A nanobody on a Bacillus SMI1/KNR4 family protein: learning an interface by mutation

The surface considered here lies on an SMI1/KNR4 family protein from Bacillus, and it is built mostly from helical residues near the two ends of the chain. From the first part come Leu2, Val3, Asp5, Met6, Asn9, Tyr10, Lys13 and Tyr14; from the last part come Phe134, Glu135, Leu138, Ile142, Ile145 and Asp146, with Met1 and His132 in loops beside them. It is a greasy surface with charges set around it. All structures and all verdicts on binding below were computed; nothing was measured at the bench.

Target: MLVEDMILNYFRKYQDEDSVIYGTLTDEEVSYIERELNVKLPDSYKWYIKQFGTGGILGIWIEGGSPGEIEESTVIETTRTFQEQGLPDGYVVIVNHGPYLMVLDTNQMKDGECPVLNWSPYEDNTIYAKDHFFEYLLCEIIEGIDSFAE

The binder was a nanobody, numbered here sequentially along the chain shown.

Starting nanobody: EVQLVESGGGLVQPGGSLRLSCAASGRIPRRGLMGWYRQAPGKGRELVAGIITSGDITGYADSVKGRFTISRDNAKNTLYLQMNSLRPEDTAVYYCAFQREVRAVLTAESFDYWGQGTLVTVSS

Modelled complex:
């Protein structure tokens, strides 16, 4: 709740600076994404994509849903692309950095949340990043703000 | 080592205002979250307002949004909580706290430094 308010206030403050926000998703659109990927998404990530669809601000780009064109959602397209390259079932790609991806490991769901991992199709080494999507997002927000202010 | 000292608590009538201050000795982390917790009698601590020092991004619990404003003064190394339109249910001991490292789960255990508290009583 308070973290959600911080994220909303971050986007309000910086939305005119290097931002692309695609709009809100309905509950039905979120459920479509879960069915297409055959996963249960963490509550924090579902909240995020309901607010912003897919998009980014200050160098943060989160794969998500495409409002009105939900079948072409970036989280679905990207996750399926990397499944063909060995992405384990239950991993959902939320950021594509090129050499590596940030993924939700929905196989480790606890209390409606799951960890964020660093995964690469080129390495045999999956690296833990954060226990919670909001922790990952807050850290990225801080890094984005610090880089922008330079 | 950081030490936090709250001040500004007191007795106020419903609808009134108070401004809490939290003076910090030492260096506040540049990338930490600072916040105000409250603890009402017989209840656990509740985070009511937070600020991320990078960009001064604020957040509020629903119970206080629109009534409370968190801010800070870097020159004075001080965190503030402006409390307006106070209600009897705002009666609590108020604590300032902050993290050395940003944590997504904002439980009391995620905060490394705490003040001793200042009592706010809202009563007619």
């Amino acid at each position: 709740m308070l973290v959600e308010d911080m994220i909303l206030n971050y986007f309000r403050k910086y939305q005119d600076e290097d931002s692309v926000i695609y709009g809100t998703l309905t509950d039905e659109e979120v459920s479509y994404i879960e069915r297409e990927l055959n996963v249960k998404l963490p509550d924090s990530y579902k909240w995020y994509i309901k607010q912003f669809g897919t998009g980014g601000i200050l160098g943060i780009w989160i794969e998500g849903g495409s409002p009105g064109e939900i079948e072409e959602s970036t989280v679905i397209e990207t996750t399926r692309t990397f499944q063909e390259q060995g992405l384990p079932d239950g991993y959902v790609v939320i950021v594509n950095h090129g050499p590596y991806l940030m993924v939700l490991d929905t196989n480790q769901m606890k209390d409606g949340e799951c960890p964020v991992l660093n995964w690469s199709p080129y390495e045999d080494n999956t690296i833990y990043a954060k226990d919670h999507f909001f922790e990952y997002l807050l850290c990225e927000i801080i890094e984005g703000i610090d880089s922008f202010a330079e | 080592e950081v030490q936090l000292v709250e001040s500004g608590g007191g007795l106020v009538q419903p609808g009134g205002s108070l401004r809490l201050s939290c003076a910090a000795s030492g260096r506040i982390p540049r990338r930490g979250l600072m916040g105000w917790y409250r603890q009402a009698p017989g209840k656990g601590r509740e985070l009511v307002a937070g600020i991320i020092t990078s960009g001064d991004i604020t957040g509020y619990a629903d119970s206080v949004k629109g009534r409370f404003t968190i801010s800070r003064d870097n020159a004075k190394n001080t965190l503030y909580l402006q409390m307006n339109s106070l209600r009897p249910e705002d009666t609590a001991v108020y604590y300032c706290a902050f993290q050395r490292e940003v944590r997504a789960v904002l439980t009391a255990e995620s905060f490394d430094y705490w003040g001793q508290g200042t009592l706010v009583t809202v009563s007619s």

In the starting model, the binder's CDR2 did much of the work. Its Ile57 lay against target residues Met6, Asn9, Tyr10, Lys13, Tyr14 and Ile145, and its Ile52 against Met6 and Ile142. Gly55 and Thr58 gave backbone hydrogen bonds to Lys13 and Asn9. In CDR1, Arg31 formed salt bridges with Glu143 and Asp146, while Leu33 covered Met6. CDR3 added Val102, Ala104 and Leu106, and framework Lys65 paired with Asp5. Each round below mutated the working design, which was replaced only when a variant was ranked above it.

1. The first round combined p.Gly55Trp in CDR2 with p.Val102Tyr in CDR3. The double variant's predicted binding to the target fell far short of the working design's, which stayed in place. Gly55 had offered a backbone hydrogen bond to target Lys13, and Val102 had rested on target Ile142. The model did not settle on a reliable placement for the variant, so its new contacts are unknown. One inference is that two large aromatic side chains were too bulky for these close-fitting spots.

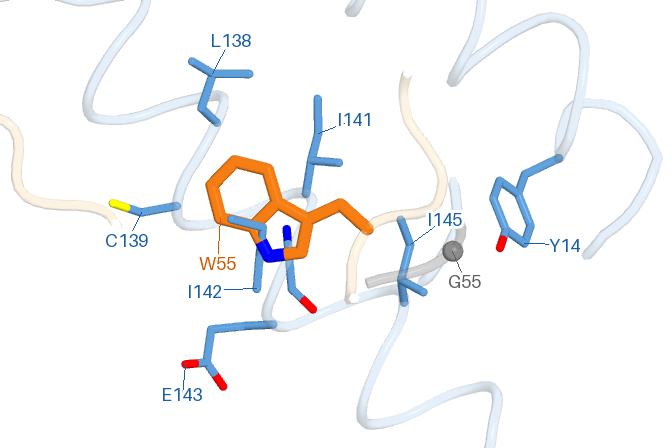
The p.Gly55Trp mutation laid onto the earlier design's pose, with the old side chain in gray, the new one in orange, and target residues including Tyr14, Ile142 and Ile145 in blue. Here and below, any dashes link polar atoms that lie close in one sampled model; the description keeps to bonds found in a majority of the models.

2. Three CDR2 mutations came next: p.Ile52Tyr, p.Gly55Glu and p.Thr58Tyr. Together they were predicted to leave the binder's hold on the target much looser, and the working design was kept. Ile52 had sat against target Met6 and Ile142, while Gly55 and Thr58 had reached Lys13 and Asn9 through their backbones. No trustworthy pose emerged for the variant. Perhaps the added bulk at three neighboring positions disturbed the close approach of this loop, though the round cannot say which mutation mattered.

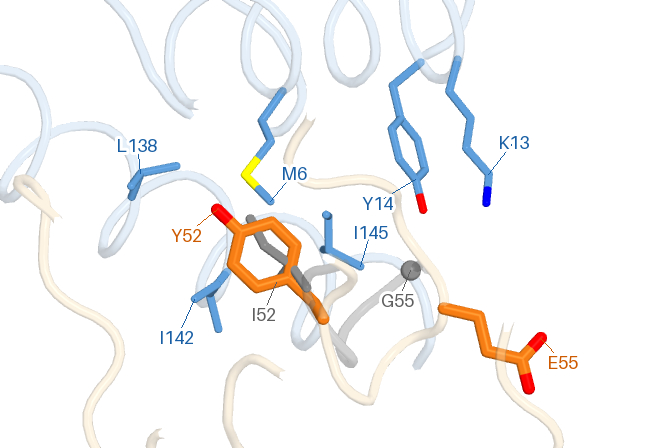
The p.Ile52Tyr and p.Gly55Glu mutations laid onto the earlier design's pose, near target residues Met6, Lys13, Ile142 and Ile145.

3. This round joined p.Ile51Val, p.Ser54Pro and p.Gly59Phe, all in CDR2. The set appeared detrimental to predicted binding, by a plain margin, and was not carried forward. Pro54 lost the hydrogen bond that Ser54 had made to target Asp146, but gained a backbone hydrogen bond to Tyr10 and contacts with Ile142 and Ile145. Phe59 covered Leu2 and Met6, which Gly59 had only grazed. Elsewhere the binder's Leu33 came off Met6, Ile52 moved from Ile142 to Tyr10, Leu106 reached Met6, and Tyr60 lost its backbone hydrogen bond to Asp5. The bulk of Phe59 may have pushed its neighbors aside, so that new greasy contacts came at the cost of old ones.

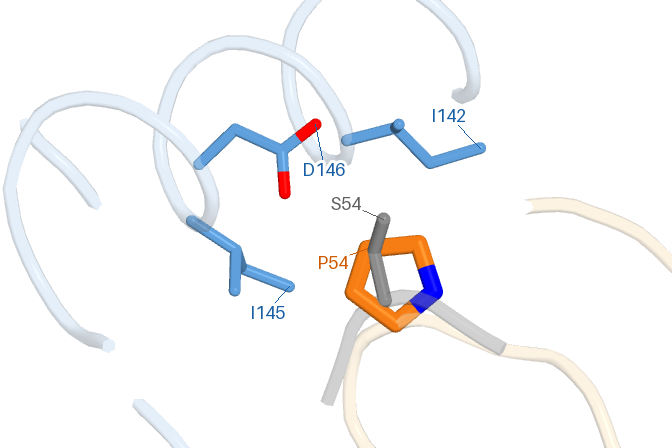
The p.Ser54Pro mutation beside target residues Ile142, Ile145 and Asp146.

4. Here p.Ser54Arg and p.Gly59Arg in CDR2 were paired with p.Leu106Ser in CDR3. Seemingly, the triple variant's predicted affinity for the target was far lower than that of the working design, which remained unchanged. Ser54 had hydrogen-bonded to target Asp146, Gly59 had lain close to Leu2, Asp5, Met6 and Asn9, and Leu106 had rested on Val3. The variant's own contacts could not be modelled with confidence. A likely contributor is Ser106, which is smaller and more polar than leucine and so a poorer partner for Val3.

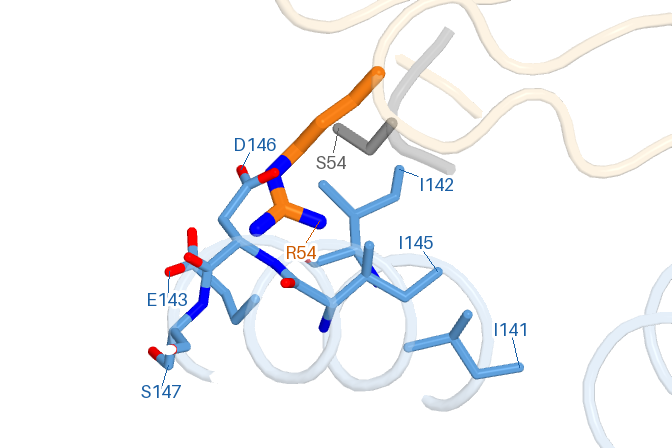
The p.Ser54Arg mutation laid onto the earlier design's pose, near target residues Ile142, Glu143, Ile145 and Asp146.

5. Two CDR2 positions changed in this round, p.Ile57Met and p.Gly59Tyr. The variant's predicted binding to the target was far weaker than the working design's, and the mutations were dropped. Ile57 had been the most connected residue in the loop, touching six target residues from Met6 to Ile145. Methionine is also hydrophobic, so lost greasiness is not an obvious explanation. The bulk of Tyr59 beside the target helix is a possible one, but the pose was too uncertain to check.

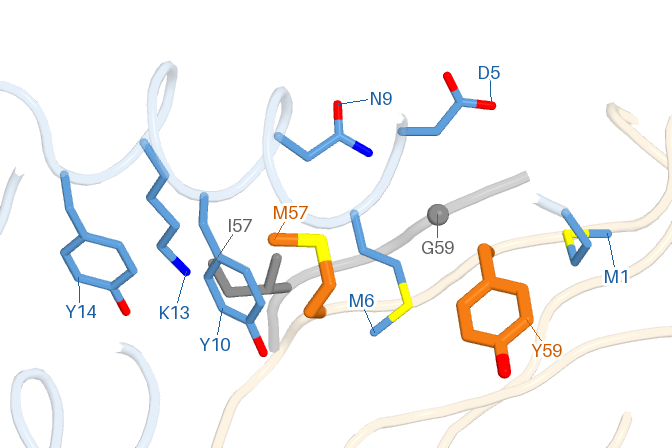
The p.Ile57Met and p.Gly59Tyr mutations near target residues Met6, Asn9, Tyr10 and Lys13.

6. The mutations were p.Arg31Lys in CDR1, p.Gly59Tyr in CDR2 and p.Arg103His in CDR3. They were predicted to leave the binder's hold on the target much looser than before, so the working design stood. Arg31 had paired with target Glu143 and Asp146 and rested on Ile142; Arg103 had only skimmed Glu135 and Leu138. Lysine keeps the positive charge, so charge alone does not account for the result. Tyr59 had also been present in the previous round, and its size is again a candidate, but the model gave no dependable contacts.

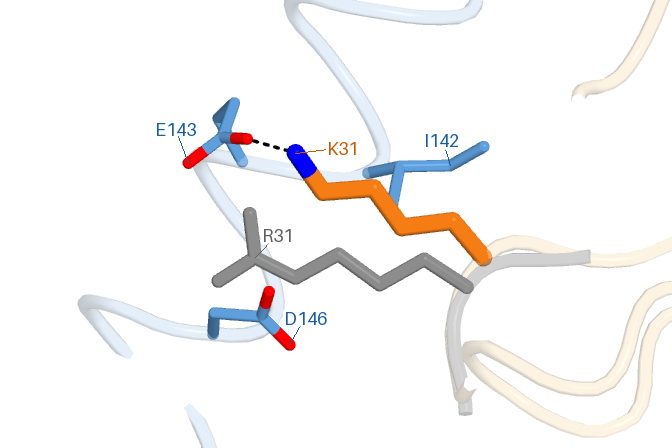
The p.Arg31Lys mutation near target residues Ile142, Glu143 and Asp146.

7. This variant carried p.Leu33Glu in CDR1 with p.Gly50Ser and p.Ile57Asp in CDR2. It appeared strongly detrimental to predicted binding and was set aside. Leu33 had covered target Met6, Gly50 had lightly touched Leu2 and Met6, and Ile57 had spread over Met6, Tyr10, Ile145 and their neighbors. The new contacts were not resolved. The probable reason is charge: two acidic side chains replaced two hydrophobic ones that had faced a largely greasy surface.

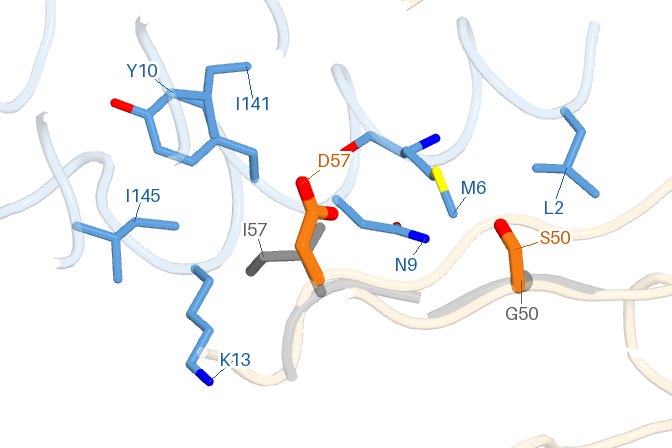
The p.Ile57Asp and p.Gly50Ser mutations laid onto the earlier design's pose, near target residues Leu2, Met6, Tyr10 and Ile145.

8. Two contact residues were made smaller, p.Arg31Ser in CDR1 and p.Ser54Ala in CDR2. Seemingly, the double variant's predicted affinity for the target was higher than that of the working design, and it became the new working design. The old salt bridges from Arg31 to target Glu143 and Asp146 disappeared, and Ser31 merely brushed Ile142. Ala54 gave up the hydrogen bond to Asp146 but settled against Ile142. Meanwhile the binder's neighboring Arg30 formed its own salt bridge with Asp146. That may have made up for part of the lost charge pairing, while alanine suited the greasy Ile142.

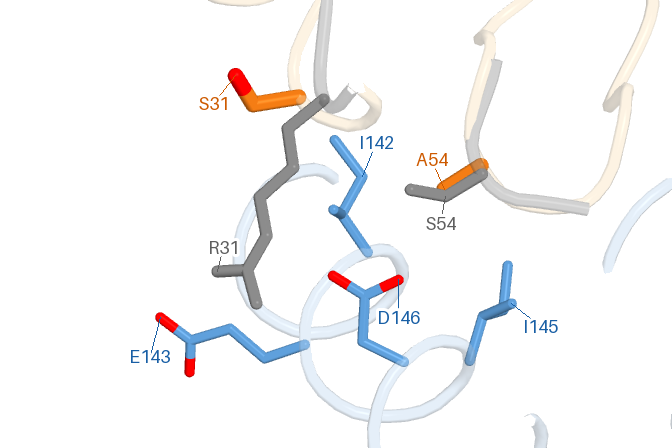
The p.Ser54Ala and p.Arg31Ser mutations near target residues Ile142, Glu143, Ile145 and Asp146.

9. Starting from that design, p.Ile51Glu, p.Ile52Thr and p.Ile57Asp altered three CDR2 isoleucines. The variant's predicted binding to the target was far below the working design's, and none of the three was kept. Ile52 had lain against target Met6 and Ile142, Ile57 against Met6, Tyr10 and Ile145, and Ile51 had just reached Met6. No convincing pose was found. The inference is direct: polar and acidic side chains are poor substitutes for isoleucine against a hydrophobic patch.

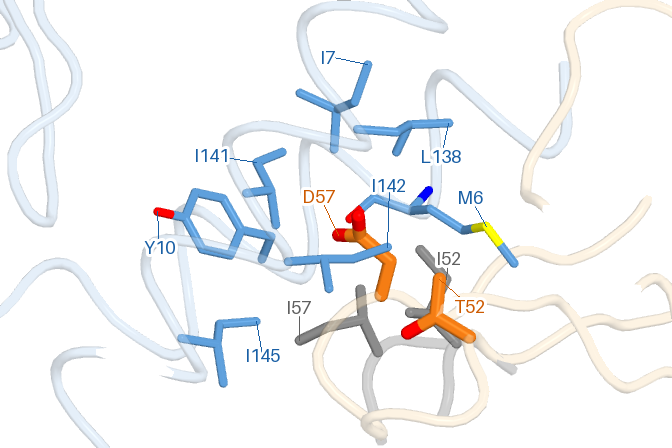
The p.Ile57Asp and p.Ile52Thr mutations laid onto the earlier design's pose, near target residues Met6, Tyr10, Ile142 and Ile145.

10. This round kept to hydrophobic replacements: p.Leu33Phe in CDR1, with p.Gly55Phe and p.Ile57Leu in CDR2. They were predicted to leave the hold on the target much looser, and the working design did not change. Phe33 kept target Met6 and added Leu2. Phe55 preserved the backbone hydrogen bond to Lys13 and added Ile142 and Ile145. Leu57, however, gave up Met6 and Ile145 for Asn9, keeping Tyr10, and Ala54 came away from Ile142. Binder Lys65 also ended near target Arg12, where like charges would repel, a possible part of the cost.

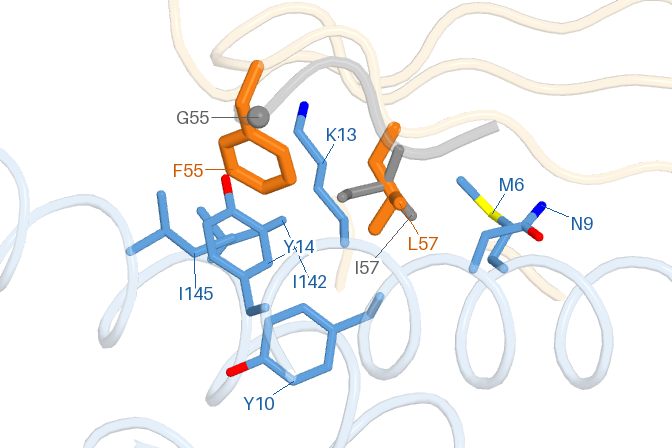
The p.Ile57Leu and p.Gly55Phe mutations near target residues Met6, Tyr10, Lys13, Ile142 and Ile145.

11. The pair tested was p.Ser31Asn in CDR1 and p.Ala104Gly in CDR3. It appeared inconsequential for predicted binding, about level with the working design, which was retained. Asn31 rested more firmly on target Ile142 than Ser31 had. Gly104, lacking a side chain, lost His132 and Phe134 and only grazed Glu135. Elsewhere Ile57 traded Ile145 for Asn9 and Lys13, and Val105 reached His132. These gains and losses may have offset each other.

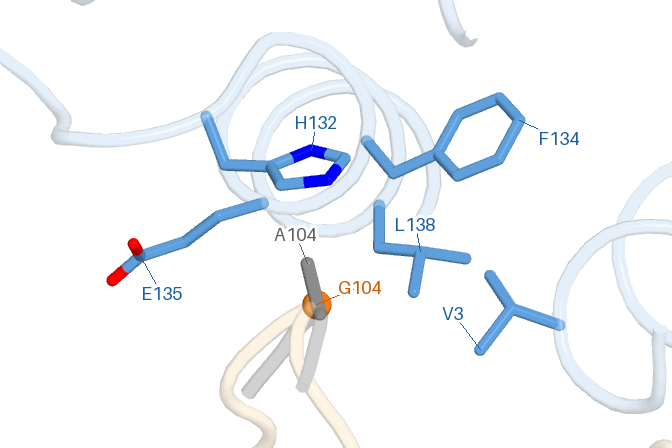
The p.Ala104Gly mutation near target residues His132, Phe134, Glu135 and Leu138.

12. Three larger side chains were introduced: p.Gly50Thr and p.Gly59Arg in CDR2, and p.Ala104Leu in CDR3. Seemingly, the variant's predicted affinity for the target was far lower than the working design's, so nothing was carried forward. Both glycines had sat close to target Leu2 and Met6, and Ala104 had nestled against His132, Phe134 and Glu135. The variant's placement was unreliable. Crowding is the natural inference, with the blame impossible to divide among the three.

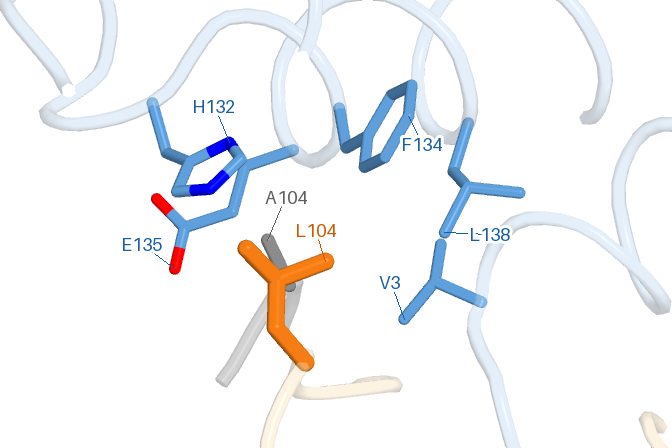
The p.Ala104Leu mutation near target residues His132, Phe134, Glu135 and Leu138.

13. Here p.Gly55Glu in CDR2 joined p.Val102Met and p.Ala104Trp in CDR3. The variant's predicted binding to the target was much poorer than the working design's, which was kept. Glu55 looked productive by itself: it retained the backbone hydrogen bond to target Lys13, added a salt bridge to it, hydrogen-bonded to Tyr14 and touched Ile145. But Met102 shifted from Leu138 to Ile142, and Trp104 held only Glu135, losing His132 and Phe134. Ala54 and Ile57 also lost Ile142 and Ile145. Tryptophan's size may have unsettled the fit, outweighing the added charge pair.

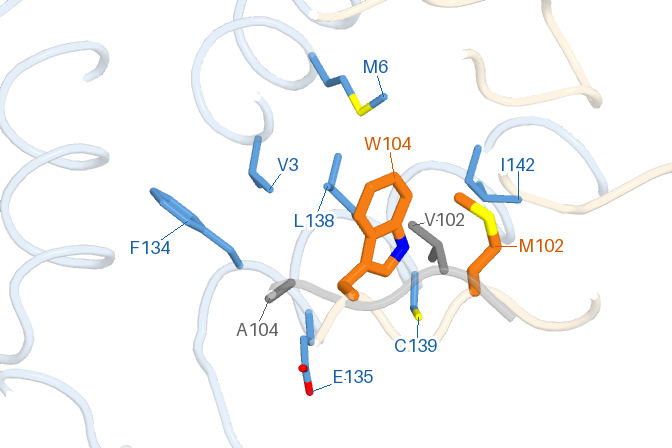
The p.Ala104Trp and p.Val102Met mutations near target residues Phe134, Glu135, Leu138 and Ile142.

14. The mutations were p.Thr53Ile in CDR2 with p.Gln99Ile and p.Arg100Lys in CDR3. They were predicted to leave the binder's hold on the target tighter, and all three entered the working design. None of these positions had a lasting contact with the target before or after. The contacts therefore do not explain the gain, and no single mutation can be credited with it.

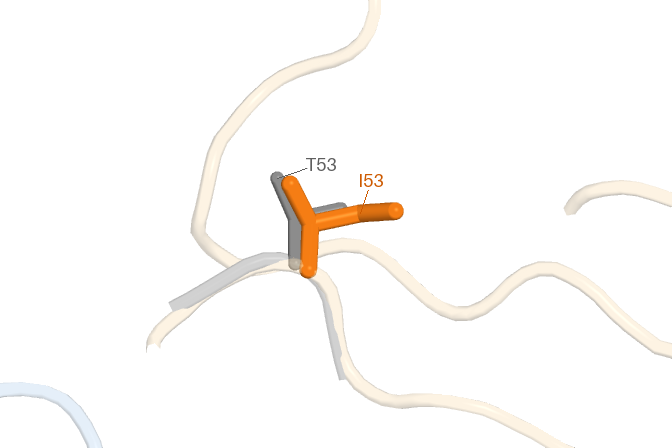
The p.Thr53Ile mutation, with no target residue close enough to be drawn.

15. Three more positions away from the target changed: p.Pro29Ser in CDR1, p.Asp56Asn in CDR2 and p.Ala108Pro in CDR3. The set appeared beneficial to predicted binding and was adopted as the working design. None of the new side chains touched the target, yet contacts shifted nearby. Ile52 exchanged Ile142 for Tyr10, Ala54 gained a backbone hydrogen bond to Tyr10, and Ile57 exchanged Ile145 for Lys13, while Tyr60 lost its backbone hydrogen bond to Asp5. How the mutations might have caused these shifts is not clear from the model.

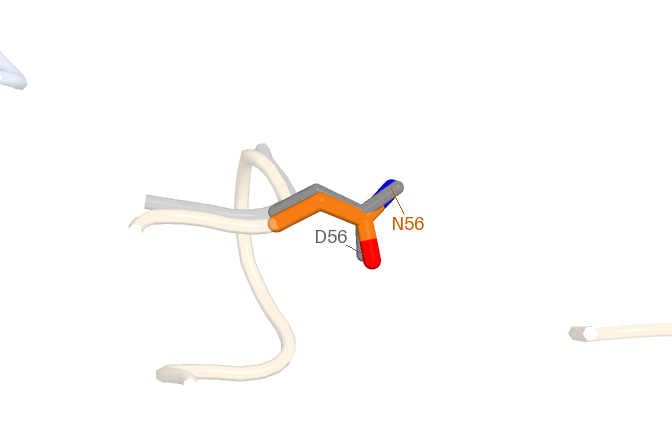
The p.Asp56Asn mutation, with no target residue close enough to be drawn.

16. Three consecutive CDR2 residues were altered: p.Gly50Pro, p.Ile51Ser and p.Ile52Val. Seemingly, the variant's predicted affinity for the target was far lower than the working design's, and the mutations were rejected. Pro50 actually made fuller contact with target Leu2 and Met6 than Gly50 had. Ser51 lost a slight touch on Met6, and Val52 only grazed Met6 and Tyr10, where Ile52 had rested firmly. Valine is smaller than isoleucine, so lost hydrophobic contact probably contributed.

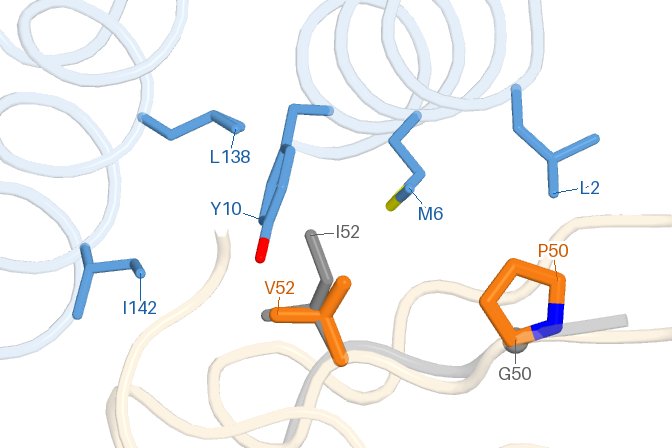
The p.Ile52Val and p.Gly50Pro mutations near target residues Leu2, Met6, Tyr10 and Ile142.

17. This round combined p.Ser29Pro and p.Ser31Arg in CDR1 with p.Ile99Met in CDR3. The variant's predicted binding to the target was plainly weaker than the working design's, which was left as it was. Arg31 regained a salt bridge to target Glu143 but gave up Ser31's contact with Ile142. Positions 29 and 99 touched nothing on the target in either form. The charge pair evidently did not make up for whatever was lost, though the three mutations cannot be separated.

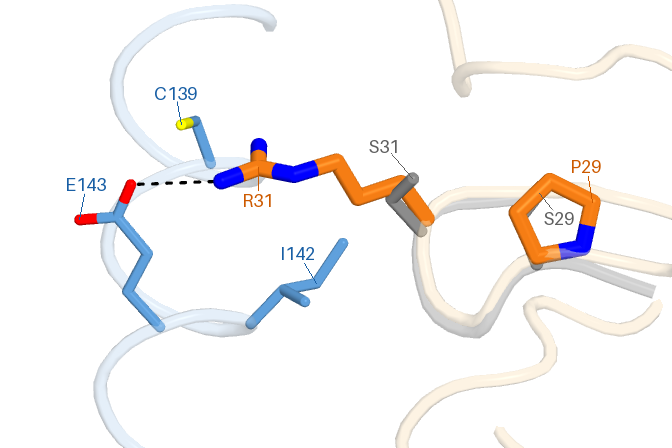
The p.Ser31Arg and p.Ser29Pro mutations near target residues Cys139, Ile142 and Glu143.

The overall best was therefore the design adopted in round 15, predicted to bind far better than the starting nanobody.

Final nanobody: EVQLVESGGGLVQPGGSLRLSCAASGRISRSGLMGWYRQAPGKGRELVAGIIIAGNITGYADSVKGRFTISRDNAKNTLYLQMNSLRPEDTAVYYCAFIKEVRAVLTPESFDYWGQGTLVTVSS

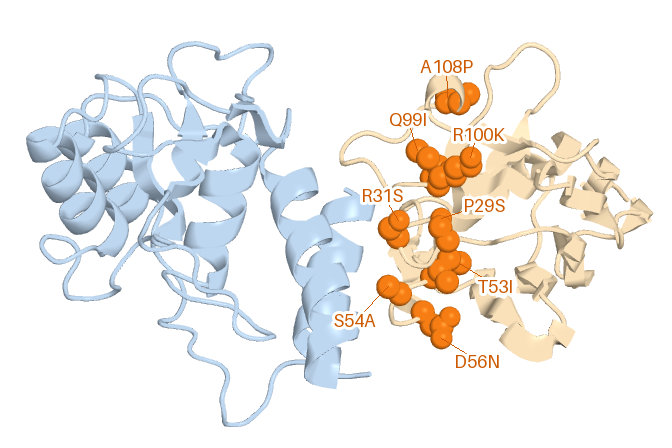
The whole final complex, with the target in pale blue, the binder in pale orange, and the side chains that differ from the start as orange spheres.

What does this target want from a binder? The predictions favor a hydrophobic CDR2 core. Ile52 lies on target Met6 and Tyr10, and Ile57 on Met6, Asn9, Tyr10 and Lys13; every replacement tried at either position, whether polar, acidic or merely a different hydrophobic shape, belonged to a much weaker set. Leu33 on Met6 follows the same pattern, having fared badly as both glutamate and phenylalanine.

The predictions also favor small residues where the chains run close. Glycine at 50, 55 and 59 was never replaced without a predicted loss, even when the newcomer made extra contacts. Alanine at 54 came with a gain, whereas proline and arginine came with losses. At 104, alanine and glycine ranked about level, while leucine and tryptophan accompanied large losses. At 31, serine or asparagine looked adequate, and Arg30 could supply the salt bridge to Asp146. Lys65 opposite Asp5 is the other charge pair worth keeping.

What to avoid, then, is acid in the greasy center, bulk at the glycines, and trust in any single new contact as proof of improvement. These lessons keep their doubt, because every round changed several residues at once. The gains from positions 29, 53, 56, 99, 100 and 108, which do not touch the target, remain unexplained.